Client: My target is a plasmid stabilization protein from Flavobacterium: MKTVWTRFAVENLKNIYIYFLEIAGPAVASKIRNGIVAESKKISKQPLSGQIQESLLSLRQEHRYIIKGHYKVIYRIINEEVVITDVFDTRQHPSKMNDDNRKL

The starting design is a 92-residue minibinder: METEEERLKRKADAIFTKIAPEQMDVLDKFEEGESAEVIEAMMEAIYKKHEAAIKKVKDKKLKALLLKDLEELYDFFEETFEALKKYKKKKQ

Co-folded model of the target and the binder:
Amino acid sequence: MKTVWTRFAVENLKNIYIYFLEIAGPAVASKIRNGIVAESKKISKQPLSGQIQESLLSLRQEHRYIIKGHYKVIYRIINEEVVITDVFDTRQHPSKMNDDNRKL
Amino acid sequence: METEEERLKRKADAIFTKIAPEQMDVLDKFEEGESAEVIEAMMEAIYKKHEAAIKKVKDKKLKALLLKDLEELYDFFEETFEALKKYKKKKQ
């Protein structure tokens, strides 16, 4: 199944990279970013295996997630494509997943 | 249910998945010691390659979305590249 990243998800991944670059250097930042990307590639092999994201059910959109370290990789299946819609830091309050500032 | 506008945006956003690995490879070369001038030339080549491909797209709405997404992806690269350059200056 083909995987597509939204602009919002790519921007969040970039921001994660820059954050860890600033606090821990490029080796750590690259490891974290590459780990998230690698984990997201597993979704295309078993797209229904991700857990349903309950805090997004009110949108009547079936969002699912997988976890890599402190991050949820949040996705939907649209027309037989995996669409990665967010990379969310699980240390944030779950209500921030619906924050207007994080949605496009 | 996905609107036509949402469908076109999803199709245009596929460019992020295609180009992002190429940009990450270039940034890795900078981390390994390649000069900023060479990194800039590599990114320009990637940008021009994809821009040329997008200009061949016949659907005007999709082409416009792809060009916008390409520009935004280049901006993300520049932001990251500037952060890396700043980091290296602090280590000198």
């Amino acid at each position: 199944m083909k995987t597509v990243w939204t602009r919002f998800a790519v921007e969040n991944l970039k921001n994660i990279y820059i954050y860890f670059l600033e606090i821990a250097g490029p080796a750590v930042a690259s490891k974290i970013r590459n780990g998230i990307v690698a984990e997201s590639k597993k979704i295309s092999k078993q797209p229904l295996s991700g857990q349903i994201q309950e805090s997004l059910l009110s949108l009547r959109q079936e969002h699912r997630y997988i976890i890599k370290g402190h991050y949820k990789v949040i996705y939907r299946i649209i027309n037989e494509e995996v669409v990665i819609t967010d990379v969310f830091d699980t240390r944030q309050h779950p209500s921030k997943m619906n924050d207007d500032n994080r949605k496009l | 249910m996905e609107t036509e506008e949402e469908r076109l945006k999803r199709k245009a956003d596929a460019i992020f998945t295609k180009i992002a690995p190429e940009q990450m490879d270039v940034l890795d070369k900078f981390e390994e010691g390649e000069s900023a001038e060479v990194i800039e030339a590599m990114m320009e080549a990637i940008y021009k390659k994809h821009e040329a491909a997008i200009k061949k797209v016949k659907d005007k709405k999709l082409k416009a979305l792809l060009l916008k997404d390409l520009e935004e992806l280049y901006d993300f690269f520049e932001e990251t590249f500037e952060a890396l350059k700043k980091y290296k200056k602090k280590k000198q």

How does it sit?

Consultant: The structures and outcomes here are a model's predictions, plausible but untested by experiment. Binder helix 1 runs from the target's strands, around Trp5, Ile78 and Val83, to target Arg33. Binder helix 3 follows the target helix bearing Arg7, Val10, Lys14, Tyr17, Ile18 and Leu21.

Client: What happens with R10H, F16Y and E79W in the binder?

Consultant: Binder Arg10 lies against target Ile78 and Val83 and pairs with Glu81. Binder Phe16 covers target Arg7 and Val10, while binder Glu79 touches target Ile18 and forms a salt bridge with Lys14. This step comes out far behind in the prediction. No reliable binding arrangement emerges, so the loss of both salt bridges is only a possible cause.

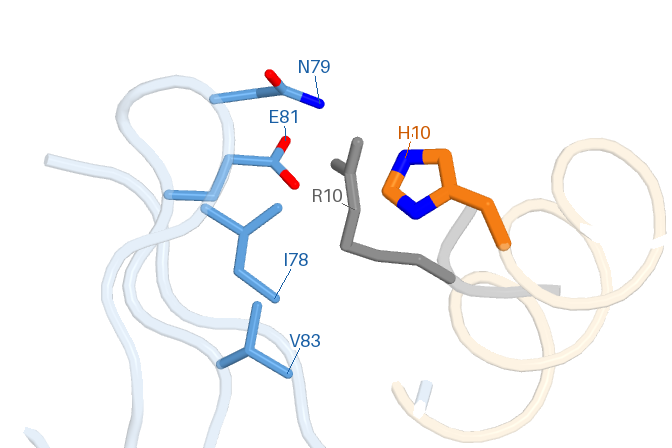
R10H beside target Ile78, Glu81 and Val83, with the old side chain gray, the new one orange and target residues blue. In every panel, a dashed line is a polar contact in that particular model; a bond that most other predictions lack is treated as absent in the text.

Client: And L27E with E79M?

Consultant: Binder Leu27 only grazes target Arg33, and binder Glu79 pairs with target Lys14. The design ranks far lower than the start. Binder Glu27 gains salt bridges to target Lys14 and Arg33, but the methionine finds no lasting partner, and binder Arg10 loses its packing. New charge pairs apparently cannot replace the original contacts.

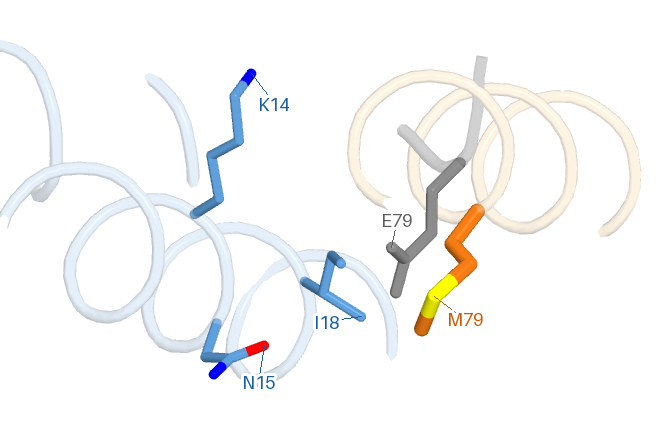
E79M near target Lys14 and Ile18.

Client: What about F16Q, E72L and T80A?

Consultant: Binder Phe16 covers target Arg7 and Val10, binder Glu72 pairs with that arginine, and binder Thr80 meets target Tyr17. The predicted effect is negative. The glutamine hydrogen-bonds to the target's Trp5 backbone, the leucine keeps only the packing against Arg7, and the alanine touches Tyr17 and Ile18. Target Val10 loses contact with both binder positions 16 and 76, which may be the cost.

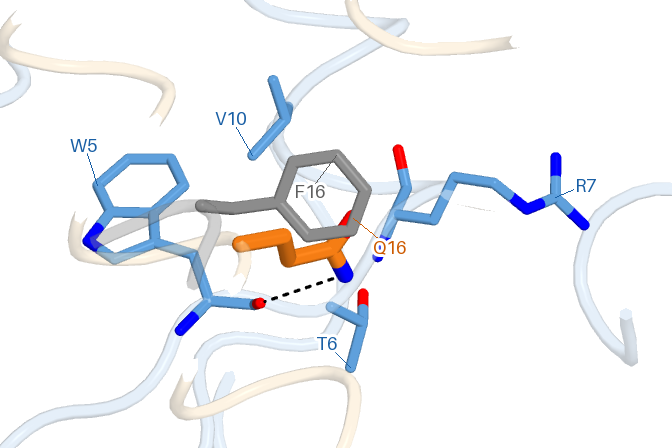
F16Q with target Trp5, Arg7 and Val10.

Client: How do R10I, E79K and A83G fare?

Consultant: Binder Arg10 and Glu79 hold their salt bridges, and binder Ala83 brushes target Ile18 and Leu21. This falls far behind the start in the prediction, with no dependable placement. Both bridges become impossible, and a lysine facing target Lys14 probably adds repulsion.

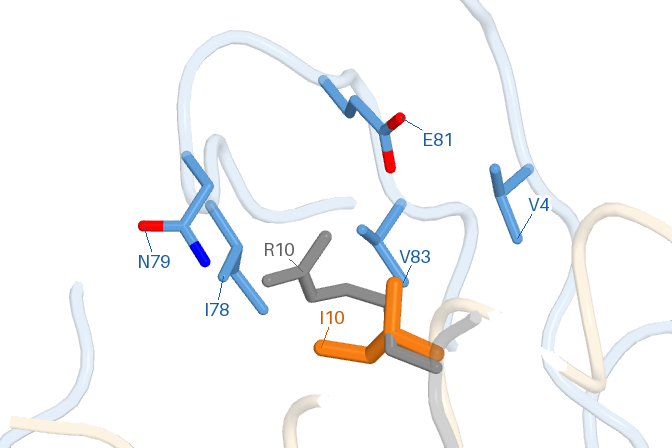
R10I near target Ile78, Glu81 and Val83.

Client: What do D13Y and Y87W do?

Consultant: Binder Asp13 touches target Thr6, and binder Tyr87 rests on target Leu21, Gly25 and Pro26. The pair ranks higher and becomes the best design so far. Binder Tyr13 spreads across target Val4, Trp5, Thr6 and Leu104, while the tryptophan keeps its predecessor's partners. Broader coverage of the strand is a likely benefit, though neither substitution is tested alone.

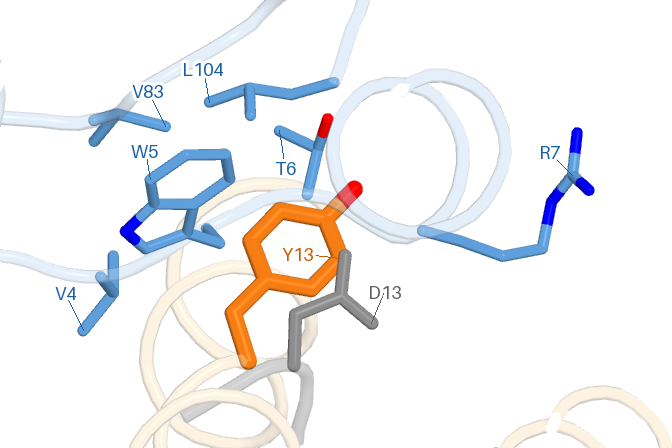
D13Y among target Val4, Trp5, Thr6 and Leu104.

Client: On that design, what about F16D and E31Y?

Consultant: Binder Phe16 sits over target Arg7 and Val10, while binder Glu31 hydrogen-bonds to target Tyr17 and Ser30 and touches Pro26. The predicted effect is strongly negative. The aspartate retains only target Arg7, the tyrosine meets target Tyr17 and Arg33, and the binder shifts, losing its bridge to target Glu81. A charge plausibly suits the valine's nonpolar surface poorly.

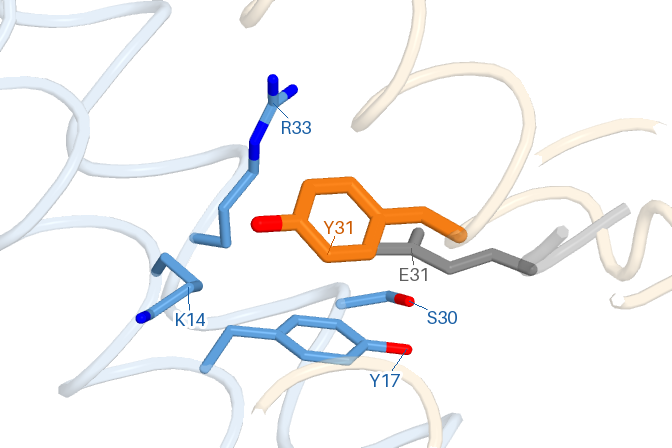
E31Y near target Tyr17, Ser30 and Arg33, with the old binder laid onto the new pose.

Client: And K9L, F16R and L84G?

Consultant: Binder Lys9 skims target Leu104, binder Phe16 covers target Arg7 and Val10, and binder Leu84 meets target Leu21. This step ranks lower. The new leucine contacts target Leu104 and the arginine bonds to the target's Trp5 backbone, but the binder moves. The arginine misses target Val10 and the glycine hardly reaches Leu21, suggesting that lost hydrophobic packing matters.

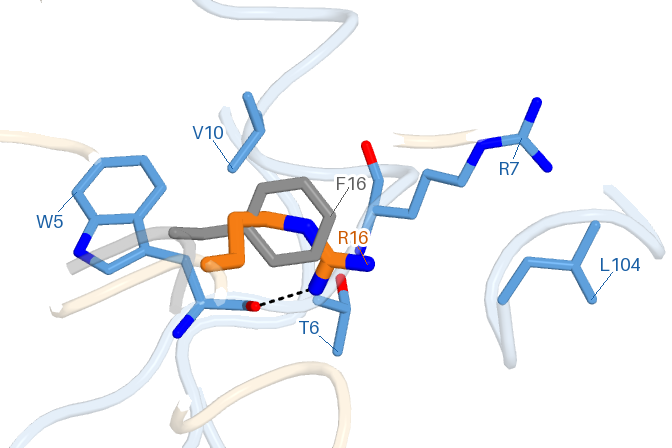
F16R beside target Trp5, Arg7 and Val10.

Client: What comes of R10Q with E79D?

Consultant: Binder Arg10 and Glu79 each combine packing with a salt bridge, to target Glu81 and Lys14 respectively. The variant comes out behind in the prediction. The glutamine keeps the packing and hydrogen-bonds to target Ile78, Asn79 and Glu81, but lacks the charge. The shorter aspartate keeps its bridge but loses the packing. Both length and charge seem useful at these sites.

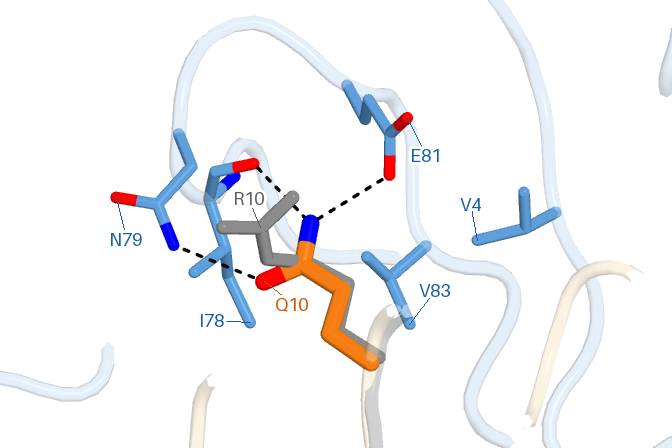
R10Q with target Ile78, Asn79, Glu81 and Val83.

Client: How about E2P, R10A and F76R?

Consultant: Binder Glu2 hydrogen-bonds to target Asn79, near the strand patch held by binder Arg10. Binder Phe76 nestles among target Arg7, Val10, Glu11 and Lys14. The result ranks far lower, and its position on the target is uncertain. Trimming the strand contacts while placing a positive charge between two others could explain it.

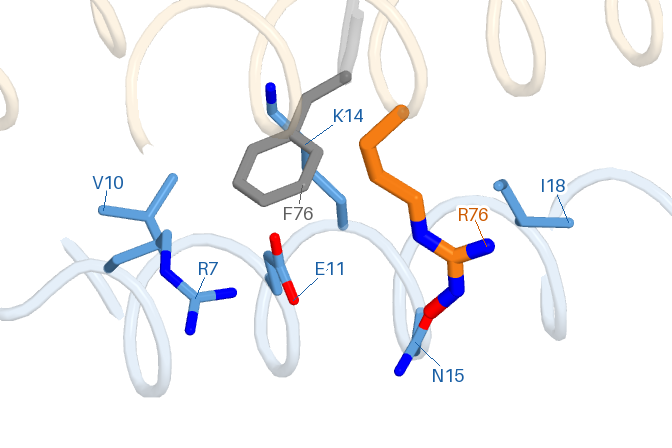
F76R among target Arg7, Val10, Glu11 and Lys14.

Client: And E6K with A14F?

Consultant: Binder Glu6 scarcely reaches target Leu104, and binder Ala14 is similarly marginal at target Lys2 and Val4. The predicted effect is negative. The lysine has no stable partner and the ring only brushes target Val4, so the contacts offer no clear explanation.

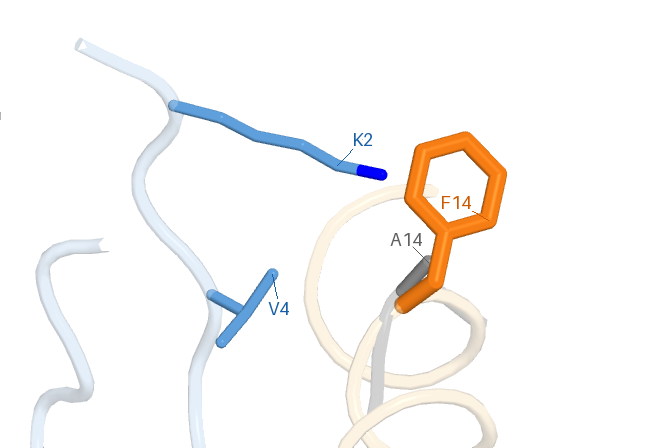
A14F near target Lys2 and Val4.

Client: What happens with K9S and E79V?

Consultant: Binder Lys9 grazes target Leu104, and binder Glu79 engages target Lys14 and Ile18. This step lands far behind in the prediction. The serine makes no lasting contact and the valine just skims target Ile18. Losing the salt bridge to target Lys14 is the likeliest cause.

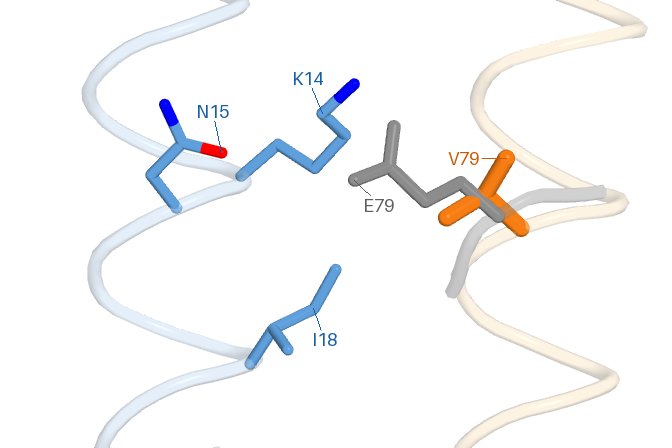
E79V beside target Lys14 and Ile18.

Client: What about R10T, E72M and F76Q?

Consultant: Binder Arg10 holds the strand patch, binder Glu72 touches target Arg7, and binder Phe76 spans the target helix from Arg7 to Lys14. The design ranks lower. The methionine reaches target Arg7 and Val10, but the threonine only skims the strands and the glutamine keeps just target Lys14. These two smaller polar residues probably leave too much surface uncovered.

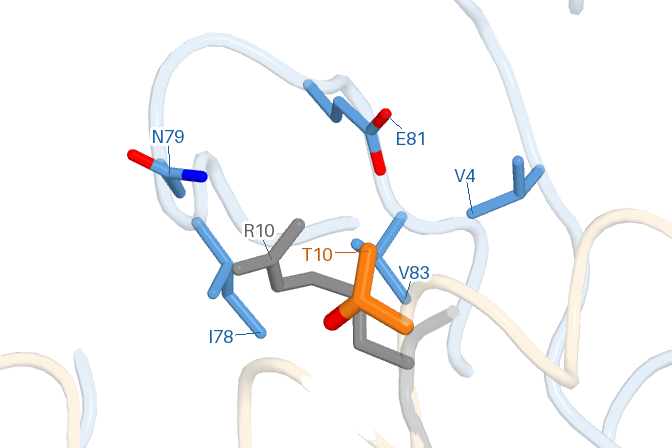
R10T near target Val4, Ile78, Glu81 and Val83.

Client: How do P21Y, E72V and T80I fare?

Consultant: Binder Pro21 has no regular partner, while binder Glu72 and Thr80 touch target Arg7 and Tyr17 respectively. This comes out ahead in the prediction, and all three join the best design so far. Binder Tyr21 hydrogen-bonds to target Trp5 and lies against it, Val37 and Lys41. The new valine stays on target Arg7, and the isoleucine fits among target Lys14, Tyr17 and Ile18. Added nonpolar contact may outweigh the losses, which include binder Arg10's salt bridge.

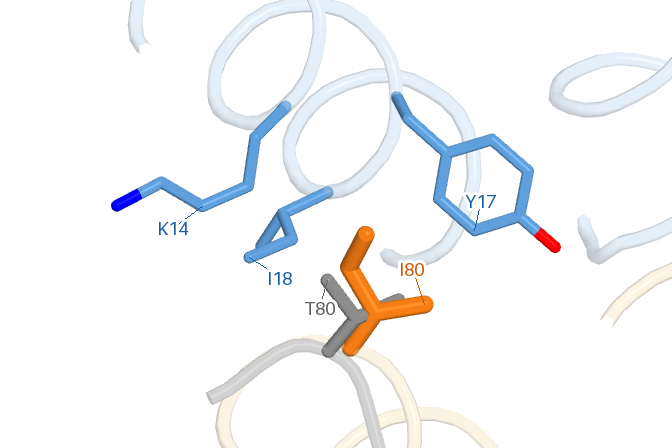
T80I with target Lys14, Tyr17 and Ile18.

Client: From there, what do Y13R, F16W and D28S do?

Consultant: Binder Tyr13 now touches target Val4, Thr6 and Val83, binder Phe16 covers target Thr6, Arg7 and Val10, and binder Asp28 pairs with target Arg33. The ranking is essentially unchanged, so none is kept. On the target, Val4 and Val83 meet the new arginine, Arg7 and Val10 the tryptophan, and Arg33 hydrogen-bonds to the serine. Each replacement seems to do much of the old job.

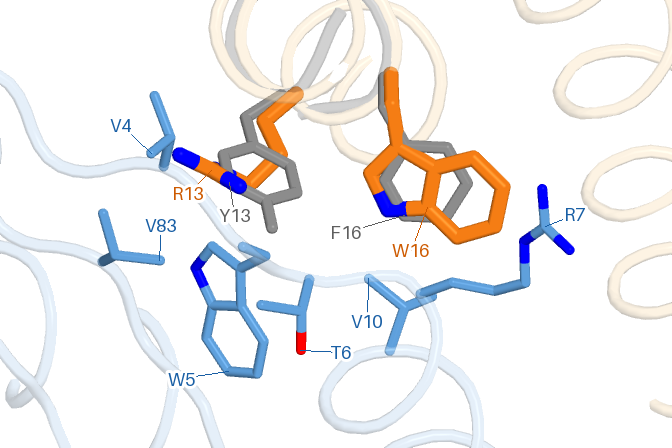
Y13R and F16W near target Val4, Arg7, Val10 and Val83.

Client: And Y21N, K68M and E79D?

Consultant: Binder Tyr21 sits among target Trp5, Val37 and Lys41, binder Lys68 brushes target Arg7, and binder Glu79 pairs with target Lys14. Here the predicted effect is negative. The methionine settles against target Arg7 and the aspartate keeps the bridge without the packing, but the asparagine loses hold of the target. Vacating the tyrosine's site probably contributes.

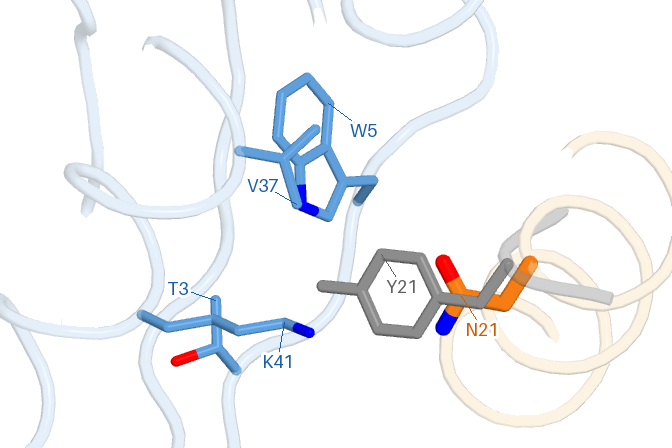
Y21N beside target Trp5, Val37 and Lys41.

Client: What about L27Y with I80K?

Consultant: Binder Leu27 has no consistent contact, and binder Ile80 lies among target Lys14, Tyr17 and Ile18. The pair ranks lower. The tyrosine only grazes target Arg33. The lysine keeps the isoleucine's neighbors, but its charge may be unwelcome in a largely nonpolar spot beside target Lys14.

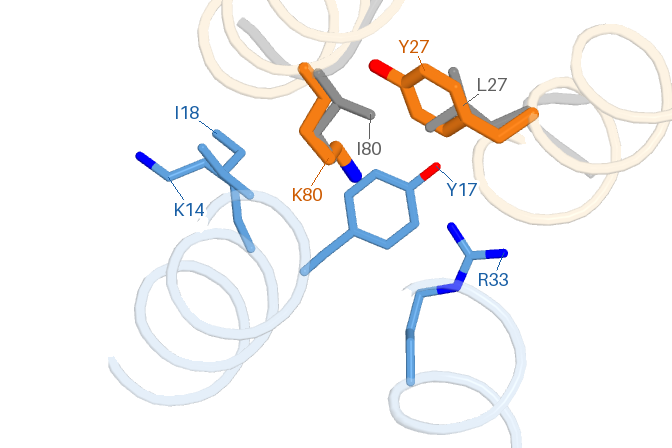
I80K and L27Y with target Lys14, Tyr17, Ile18 and Arg33.

Client: What comes of A14S, E31A and D69N?

Consultant: Binder Ala14 skims target Lys2 and Val4, binder Glu31 touches target Pro26, and binder Asp69 forms a salt bridge with target Arg7. The predicted effect is positive, making this the best design so far. The serine hydrogen-bonds to target Lys2 and the asparagine to target Arg7, while the alanine makes little contact. Binder Arg10 also regains target Glu81 and Val83. A better fit along the strands may be responsible, but no single substitution can take the credit.

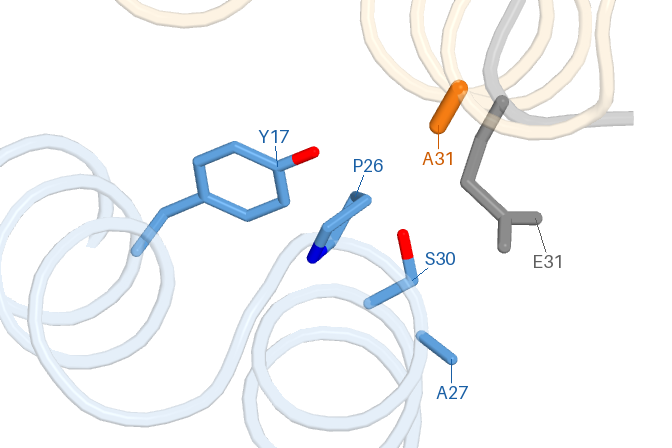
E31A near target Tyr17, Pro26 and Ser30.

Client: How about R10P, Y13D and N69P?

Consultant: Binder Arg10 holds target Ile78, Glu81 and Val83, binder Tyr13 covers target Val4 through Arg7 plus Leu104, and binder Asn69 bonds to target Arg7. This step comes out behind in the prediction. Neither proline keeps a contact, and the aspartate hardly reaches target Val4. Besides removing contacts, the prolines may disturb both helices.

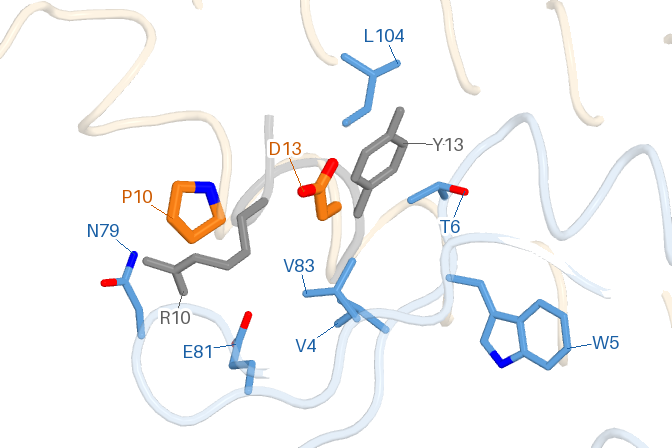
Y13D and R10P near target Val4, Thr6, Glu81 and Val83.

Client: And K9E, K68E and L84M?

Consultant: Binder Lys9 lies against target Leu104 and bonds to its backbone, binder Lys68 grazes target Arg7, and binder Leu84 meets target Leu21. The variant ranks about level and is not kept. Binder Glu68 pairs with target Arg7 and the methionine adds target Tyr17, but binder Glu9 lets go of the target. Gains and losses may cancel.

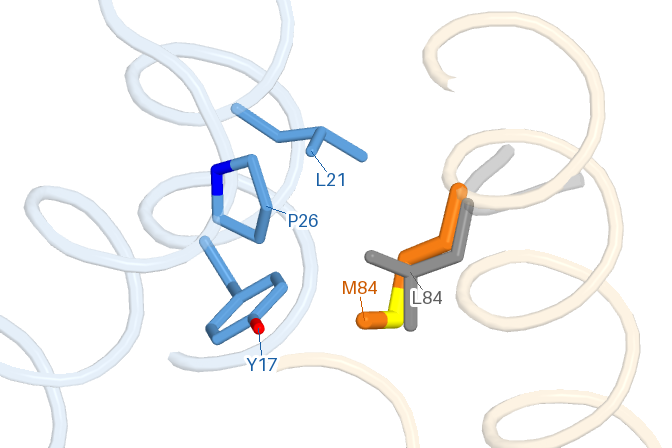
L84M beside target Tyr17, Leu21 and Pro26.

Client: Which design is best overall?

Consultant: The one carrying D13Y, A14S, P21Y, E31A, D69N, E72V, T80I and Y87W. It ranks far higher than the start, with a confidently predicted interface: METEEERLKRKAYSIFTKIAYEQMDVLDKFAEGESAEVIEAMMEAIYKKHEAAIKKVKDKKLKALLLKNLEVLYDFFEEIFEALKKWKKKKQ

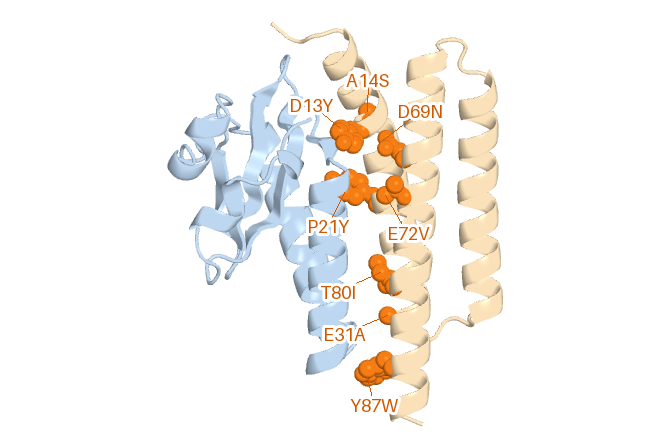
The whole complex, with the target pale blue, the binder pale orange and side chains that differ from the start as orange spheres.

Client: So what does this target want from a binder?

Consultant: The substitutions come in groups, so individual preferences are inferred. On binder helix 1, the predictions favor large side chains: Tyr13 along the target strand, Phe16 over target Val10, and Tyr21 against target Trp5 and Val37. Arginine at 13 and tryptophan at 16 appear tolerated. On binder helix 3, they favor a hydrophobic row of Phe76, Ile80, Leu84 and Trp87, running from target Val10 to Pro26.

They also favor long charged residues that both pack and pair: binder Arg10 at target Glu81, and binder Glu79 at target Lys14. Every step replacing either ranks lower. Small polar residues at binder positions 14, 28 and 69 suit target Lys2, Arg33 and Arg7 respectively. The predictions disfavor positive charges facing target Lys14, nonaromatic polar residues at binder positions 16, 21 and 76, and new prolines or glycines in the contacting helices.